# Substitutions in a minibinder against a DUF2958 domain-containing protein

The target was a DUF2958 domain-containing protein from Pseudomonadota.

Target sequence: MKKTNTCARLSIEAFSALFELRSFINQSQKKVLALLMKGEEAEFFMNQLIALEKLVSSMPVTYQQDGKGDAAVVYLHYFAGGSDWYITEKDMAGGVAQAYGLAILNGDLEMAEMGYISIAELTQCGVEIDLYFKPCTLGQIKKTRGLLLEI

Starting minibinder: SIEELYEEAFDFLEEFFEEVEEKNIKDSKGIRQLFKEFAKLVDQDITEEEFAERIEEIKERFEKFL

Predicted structure:
């Protein structure tokens, strides 16, 4: 029983993770992810969802990275078209209304700005969460995107 | 077979998730507990017949949130 049930336990844990993440992932993307957990790459997507849920559960809330500047860690990346949102902290209540991070709208690096980000609005607008994003510092994000150091 | 019972259970979970999203179900604590109970069930050393009964009980409890 236990040896033959390893895949079953992984599937249950992945669906549990998808449920826990339901406010962080837009509706269309969640439907696709549920299907991907049944395909040839099912184990990969199951593990990605489980890891993402753990990351979201443990990531800092708004103000916990105050004062770190470019050393602040970005935990989540959302994207749509040419726009990107890099989330450093989730809402203080652990929710999605008032997260914090770097927004780059339509690739406009001059207008890129740190500020409050509503994950709820992102998901309502169909913005996708980046399943392949790995946490790194805000400084590394700025170097990768070619942003000048803030003066 | 036990494998067929697992396949049926996972098809149910997929349908349940779709219903949760479609109906915008807000209750999360009870659903979270059911996922924990389901995970524990797959680790138990029980007969196929007992597993089938337990799976149906769990499905009914999930459905009550819908």
């Amino acid at each position: 029983m236990k040896k033959t049930n390893t895949c079953a336990r992984l599937s249950i844990e992945a669906f549990s993770a998808l449920f826990e993440l339901r406010s962080f992932i837009n509706q269309s993307q969640k439907k696709v992810l549920a299907l991907l957990m049944k395909g040839e790459e099912a184990e990969f997507f199951m593990n990605q969802l489980i890891a993402l849920e753990k990351l979201v559960s443990s990531m800092p809330v708004t103000y916990q990275q105050d004062g770190k500047g470019d050393a602040a860690v970005v935990y989540l990346h959302y994207f749509a078209g040419g726009s990107d949102w890099y989330i450093t902290e989730k809402d203080m209540a652990g929710g999605v209304a008032q997260a914090y991070g770097l927004a780059i709208l339509n690739g406009d690096l001059e207008m890129a700005e740190m500020g409050y980000i509503s994950i709820a609005e992102l998901t309502q607008c169909g913005v996708e969460i980046d399943l392949y994003f790995k946490p790194c510092t805000l400084g590394q994000i700025k170097k990768t995107r070619g942003l000048l150091l803030e003066i | 077979s036990i494998e067929e019972l697992y396949e049926e259970a996972f098809d149910f979970l997929e349908e349940f998730f779709e219903e949760v999203e479609e109906k915008n179900i807000k209750d999360s604590k009870g659903i979270r507990q059911l996922f924990k109970e389901f995970a524990k069930l797959v680790d138990q050393d029980i007969t196929e017949e007992e597993f089938a009964e337990r799976i149906e009980e769990i499905k009914e409890r999930f459905e009550k949130f819908l």

However plausible, all structures and binding effects described here were computed, not measured.

## E21D+F38L

Binder loop residue Glu21 formed a salt bridge with target Lys30, while Phe38 in helix 2 contacted target Ile12. The E21D+F38L mutation boosted predicted affinity, and this mutant became the template, the best design so far and the basis for further substitutions. Both contacts survived, and binder Phe17 gained target Phe19. The smaller side chains may have fitted better, but neither was tested alone.

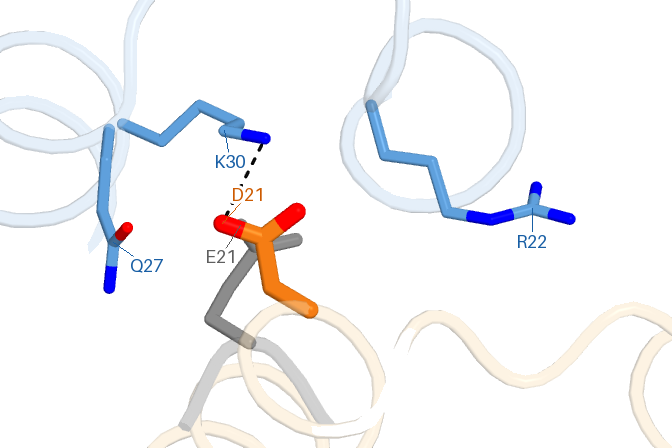
E21D near target Arg22, Gln27 and Lys30, with the old side chain gray, the new one orange and target residues blue. Dashes in these pictures mark polar contacts in a single prediction; only those that persist from model to model count as bonds in the text.

## F10W

Phe10, in binder helix 1, lay against target Ala8, Ser11 and Ile12. Upon F10W, the complex was predicted to form less readily, and the template was kept. Tryptophan reached toward target Met37, Lys38 and Met46, and binder Asp11 lost its salt bridge to Lys38. The bulky indole may have disturbed that pairing.

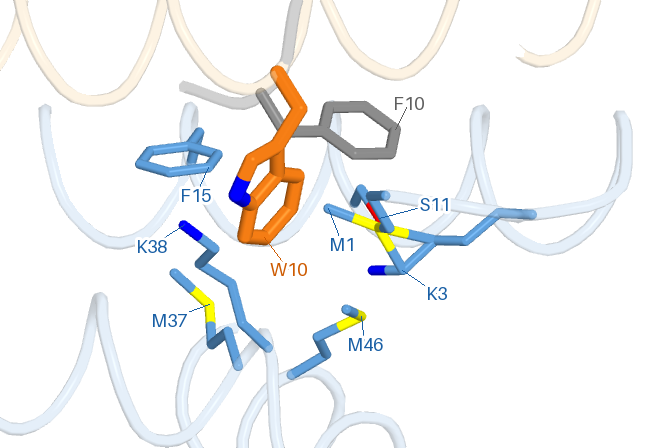
F10W with target Ser11, Phe15, Met37, Lys38 and Met46.

## F17Y+I25D

Binder Phe17, in helix 1, contacted target Leu18, Phe19, Arg22 and Lys30; loop residue Ile25 grazed Arg22. For this variant, expected binding was weaker than the template's, and it was dropped. Tyr17 hydrogen-bonded to the target backbone and Asp25 paired with Arg22, but binder Asp21 lost its bridge to Lys30. Placing polar groups beside a hydrophobic patch possibly cost more than the new bonds returned.

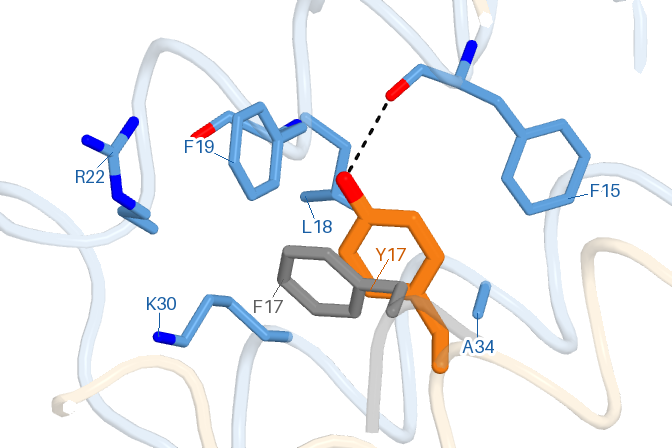
F17Y with target Phe15, Leu18, Phe19, Arg22 and Lys30.

## E3Y

Glu3, early in binder helix 1, only brushed target Thr4. Put simply, E3Y left the modelled binder sticking about as tightly as before, and it was not adopted. Tyrosine made equally little contact, suggesting a peripheral position.

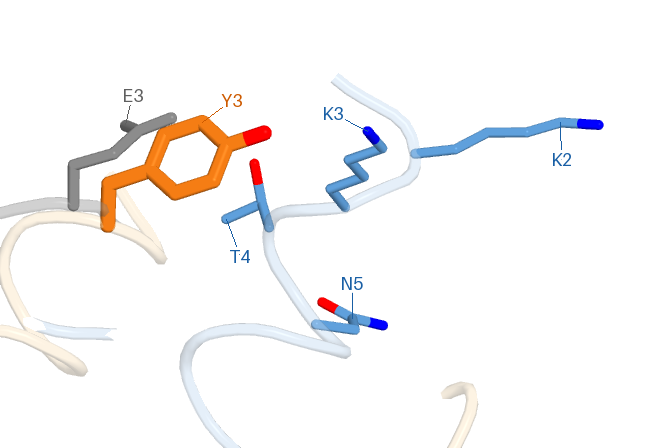
E3Y beside target Lys2, Lys3, Thr4 and Asn5.

## F10Y+E18Q

Binder Phe10 rested on target Ala8, Ser11 and Ile12, whereas Glu18, also in helix 1, had no lasting partner. The double mutation spared predicted affinity, and the template stood. Gln18 remained unengaged; Tyr10 contacted target Ser11, Phe15 and Lys38 and hydrogen-bonded to the Met37 backbone. Unlike tryptophan, it preserved binder Asp11's salt bridge, perhaps explaining its tolerance.

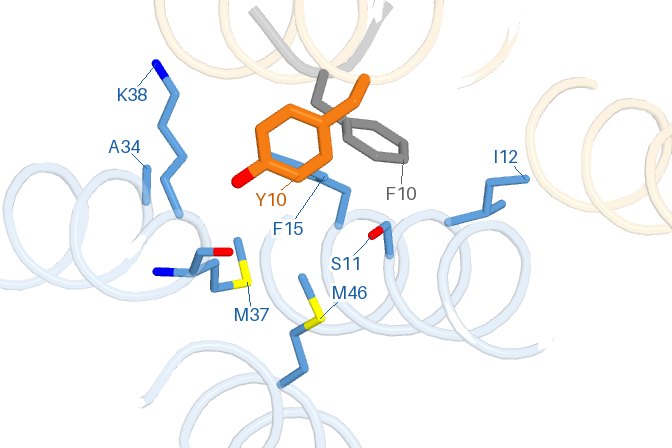
F10Y with target Ser11, Phe15, Met37 and Lys38.

## R32Y

Arg32, in binder helix 2, formed a salt bridge with target Glu20. Upon R32Y, the complex was predicted to form far less readily, and the mutant was discarded. Tyrosine merely skimmed target Ser16 and Glu20. The likely cause was loss of the charge pair, which a neutral ring could not replace.

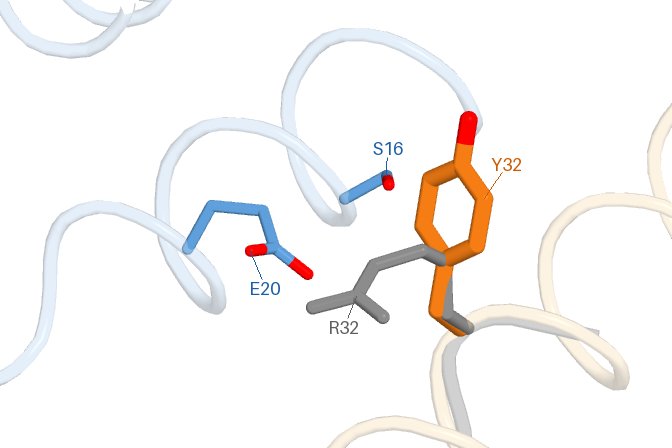
R32Y facing target Ser16 and Glu20.

## S28A+K29E

In binder helix 2, Ser28 touched target Phe19, and Lys29 made no persistent contact. For this variant, expected binding was stronger than the template's, so both substitutions were carried forward. Ala28 stayed on Phe19, Glu29 remained free, and binder Phe10 and Phe17 both gained target Phe15. Alanine favors helices and plausibly suited the aromatic neighbor, although the charge reversal could also have contributed.

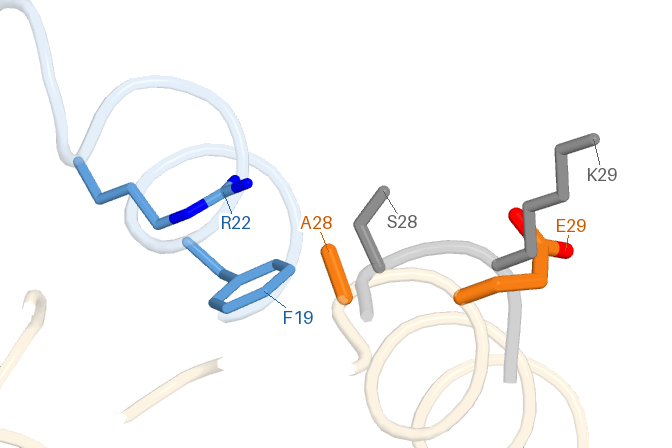
S28A+K29E near target Phe19 and Arg22.

## Y6F

Tyr6, in binder helix 1, lay against target Thr4 and Ala8. Put simply, Y6F made the modelled binder stick more tightly, and it entered the template. Phenylalanine retained only the Ala8 contact. Removing a hydroxyl with no steady hydrogen bond to the target may have made the ring easier to bury.

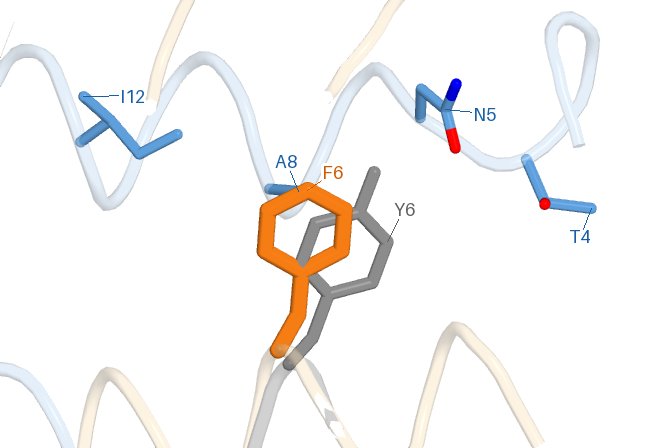
Y6F with target Thr4, Asn5, Ala8 and Ile12.

## D43M+T47S

Asp43, in binder helix 2, formed a salt bridge with target Arg9; loop residue Thr47 had no regular partner. The double mutation compromised predicted affinity and was rejected. Ser47 stayed clear of the target, while Met43 contacted target Asn5 and Arg9 without pairing charges. The missing salt bridge was the likelier cause.

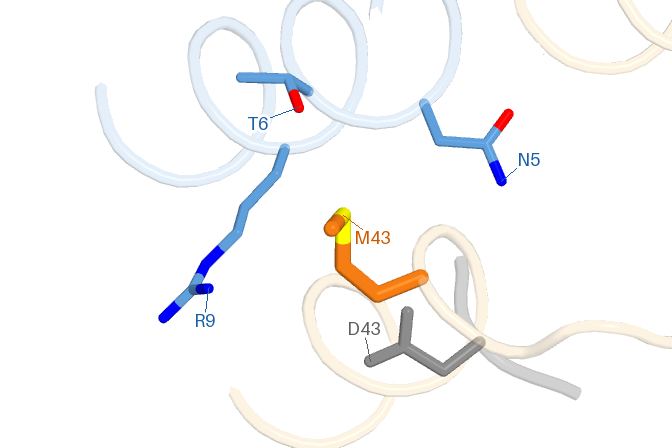
D43M with target Asn5, Thr6 and Arg9.

## A9L+D43M

Ala9, in binder helix 1, lacked a stable target contact, and Asp43 paired with target Arg9. Upon A9L+D43M, the complex was predicted to form less readily, leaving the template unchanged. Leu9 grazed target Ile12, and Met43 again gave up the salt bridge. This was consistent with Arg9 preferring an acidic partner, though either substitution could have been responsible.

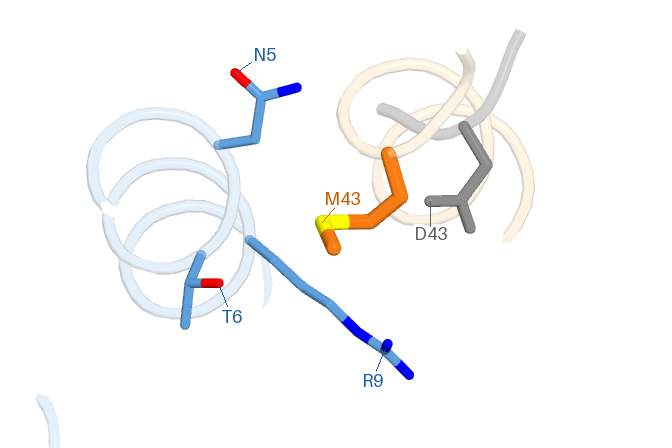
D43M, from A9L+D43M, beside target Asn5, Thr6 and Arg9.

## F17M+D43E

Binder Phe17 contacted target Phe15, Leu18, Phe19 and Ala34, while Asp43 bridged to target Arg9. For this variant, expected binding was on par with the template's, and neither substitution was retained. Met17 held Leu18 and Phe19, and Glu43 preserved the salt bridge. Keeping one site hydrophobic and the other acidic apparently sufficed.

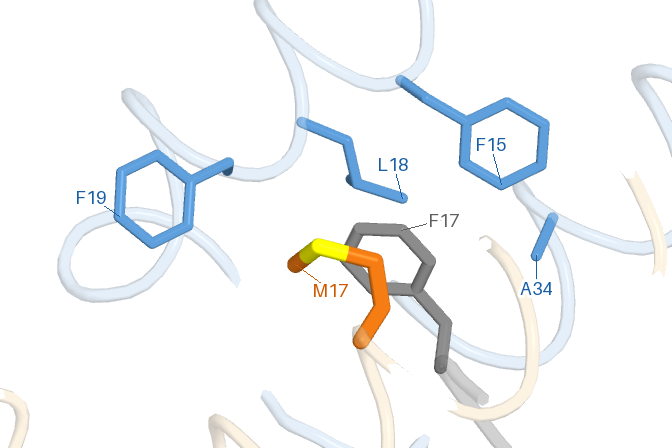
F17M with target Phe15, Leu18, Phe19 and Ala34.

## I31V

Ile31, in binder helix 2, rested against target Phe19. Put simply, I31V left the predicted grip on the target about the same, and isoleucine was kept. Valine still reached Phe19, so the extra carbon seemed dispensable.

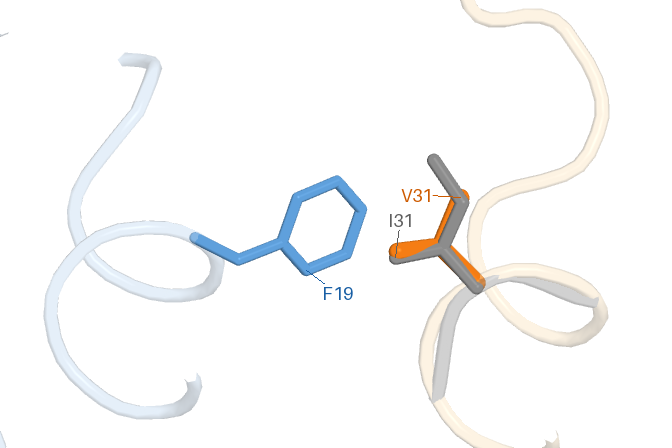
I31V beside target Phe19.

## A39E

Ala39, in binder helix 2, lightly touched target Ile12. The A39E mutation spared predicted affinity and was not taken forward. Glutamate only brushed target Arg9 and Ile12, forming no salt bridge, while binder Glu14 lost its bridge to target Lys38. Mere proximity to an arginine apparently offered little.

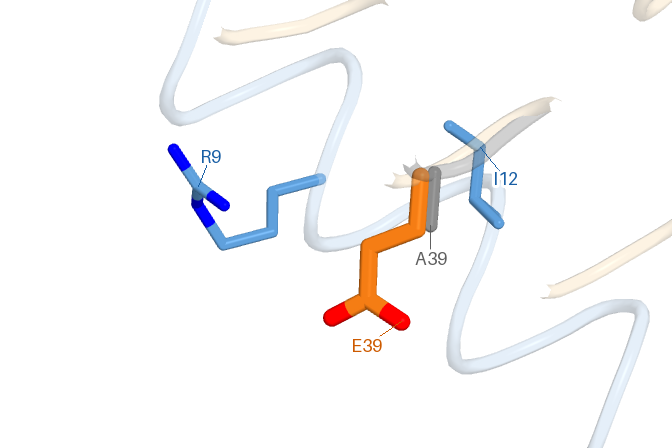
A39E near target Arg9 and Ile12.

## A9L

Binder Ala9 had no consistent contact with the target. Upon A9L alone, the complex was predicted to form less readily, and alanine was retained. Leucine found no partner either, while binder Phe17 lost target Ala34 and binder Glu22 lost its bridge to target Lys30. Local contacts did not explain the result; the larger side chain may have shifted the binder's helices. The earlier A9L+D43M outcome therefore could not be assigned to D43M alone.

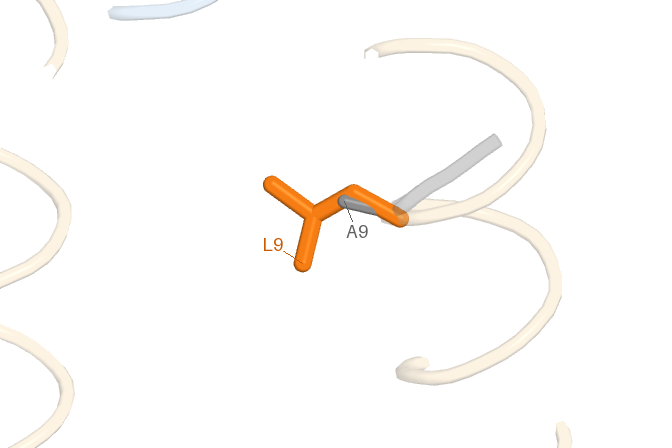
A9L, with no target residue close enough to be drawn.

## V20P+F35N

Binder loop residue Val20 made a backbone hydrogen bond to target Gln27, and Phe35 in helix 2 contacted target Phe15, Ser16 and Phe19. For this variant, expected binding was far weaker than the template's, and it was set aside. No reliable bound arrangement emerged, so new contacts could not be assigned. Asparagine may have left the aromatic patch uncovered, or proline, which lacks a backbone NH, may have distorted the loop.

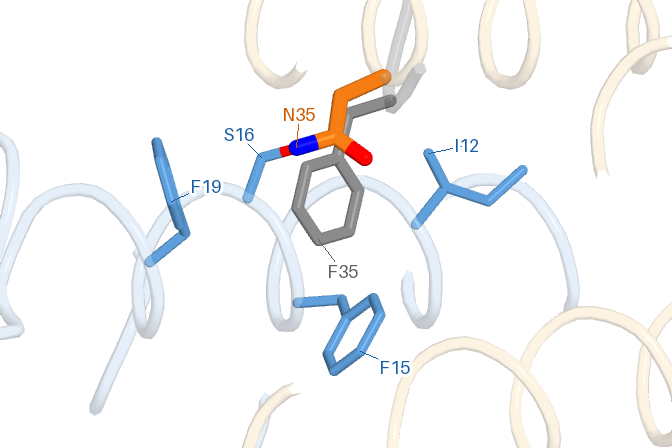
F35N with target Ile12, Phe15, Ser16 and Phe19.

## A28V+V42N

In binder helix 2, Ala28 touched target Phe19 and Val42 touched target Asn5. Put simply, A28V+V42N made the modelled binder stick less tightly, and the template remained. Val28 contacted target Phe19 and Arg22, binder Ile25 lost Phe19, and Asn42 scarcely reached target Ala8 and Arg9. Crowding at position 28 or poorer packing at 42 could each have accounted for this.

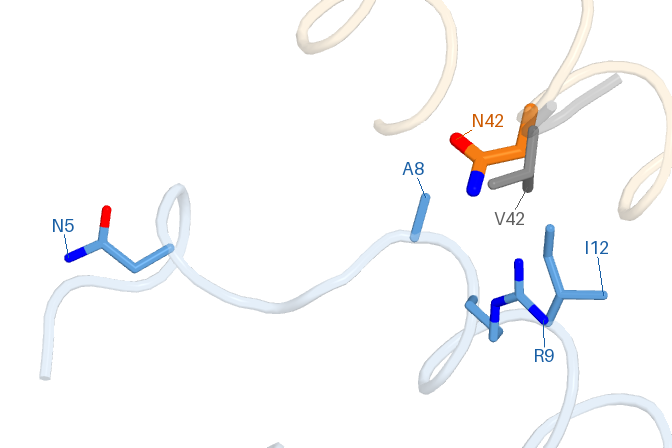
V42N with target Asn5, Ala8, Arg9 and Ile12.

## Final design and target preferences

The best design carried Y6F+E21D+S28A+K29E+F38L. It had a confidently modelled interface and was predicted to bind far better than the starting minibinder.

Final sequence: SIEELFEEAFDFLEEFFEEVDEKNIKDAEGIRQLFKELAKLVDQDITEEEFAERIEEIKERFEKFL

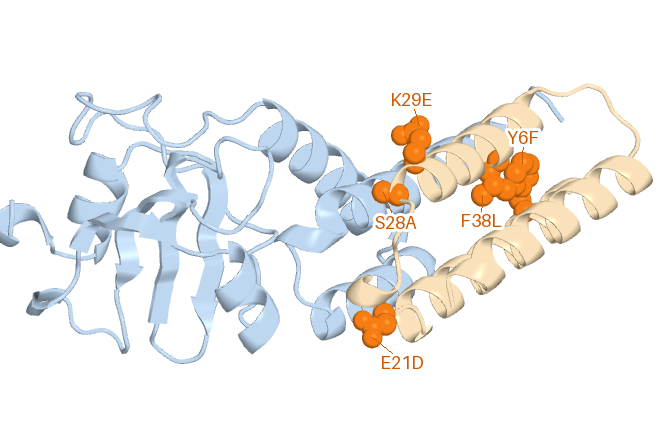
The whole final complex, with the target pale blue, the binder pale orange and side chains that differ from the start shown as orange spheres.

The predictions favored nonpolar cover for the target's helical face of Ala8, Ile12, Phe15, Leu18 and Phe19. Binder Phe6, Phe10, Leu13, Phe17, Ile25, Ala28, Ile31, Phe35 and Leu38 supplied it. Phenylalanine was preferred to tyrosine at position 6, while Tyr10, Met17 and Val31 appeared tolerable.

Around this patch, the models favored complementary charges: binder Arg32 against target Glu20, aspartate or glutamate at binder position 43 against target Arg9, and binder Asp11 and Glu14 against target Lys38. Binder Glu22 paired with target Lys30 in the final model.

The predictions argued most clearly against replacing binder Arg32 with tyrosine, and against the added bulk of Leu9 or Trp10. With less certainty, because the substitutions came in pairs, they also disfavored losing the acid at 43, proline at 20, valine at 28, and more polar side chains at 17, 25, 35 and 42.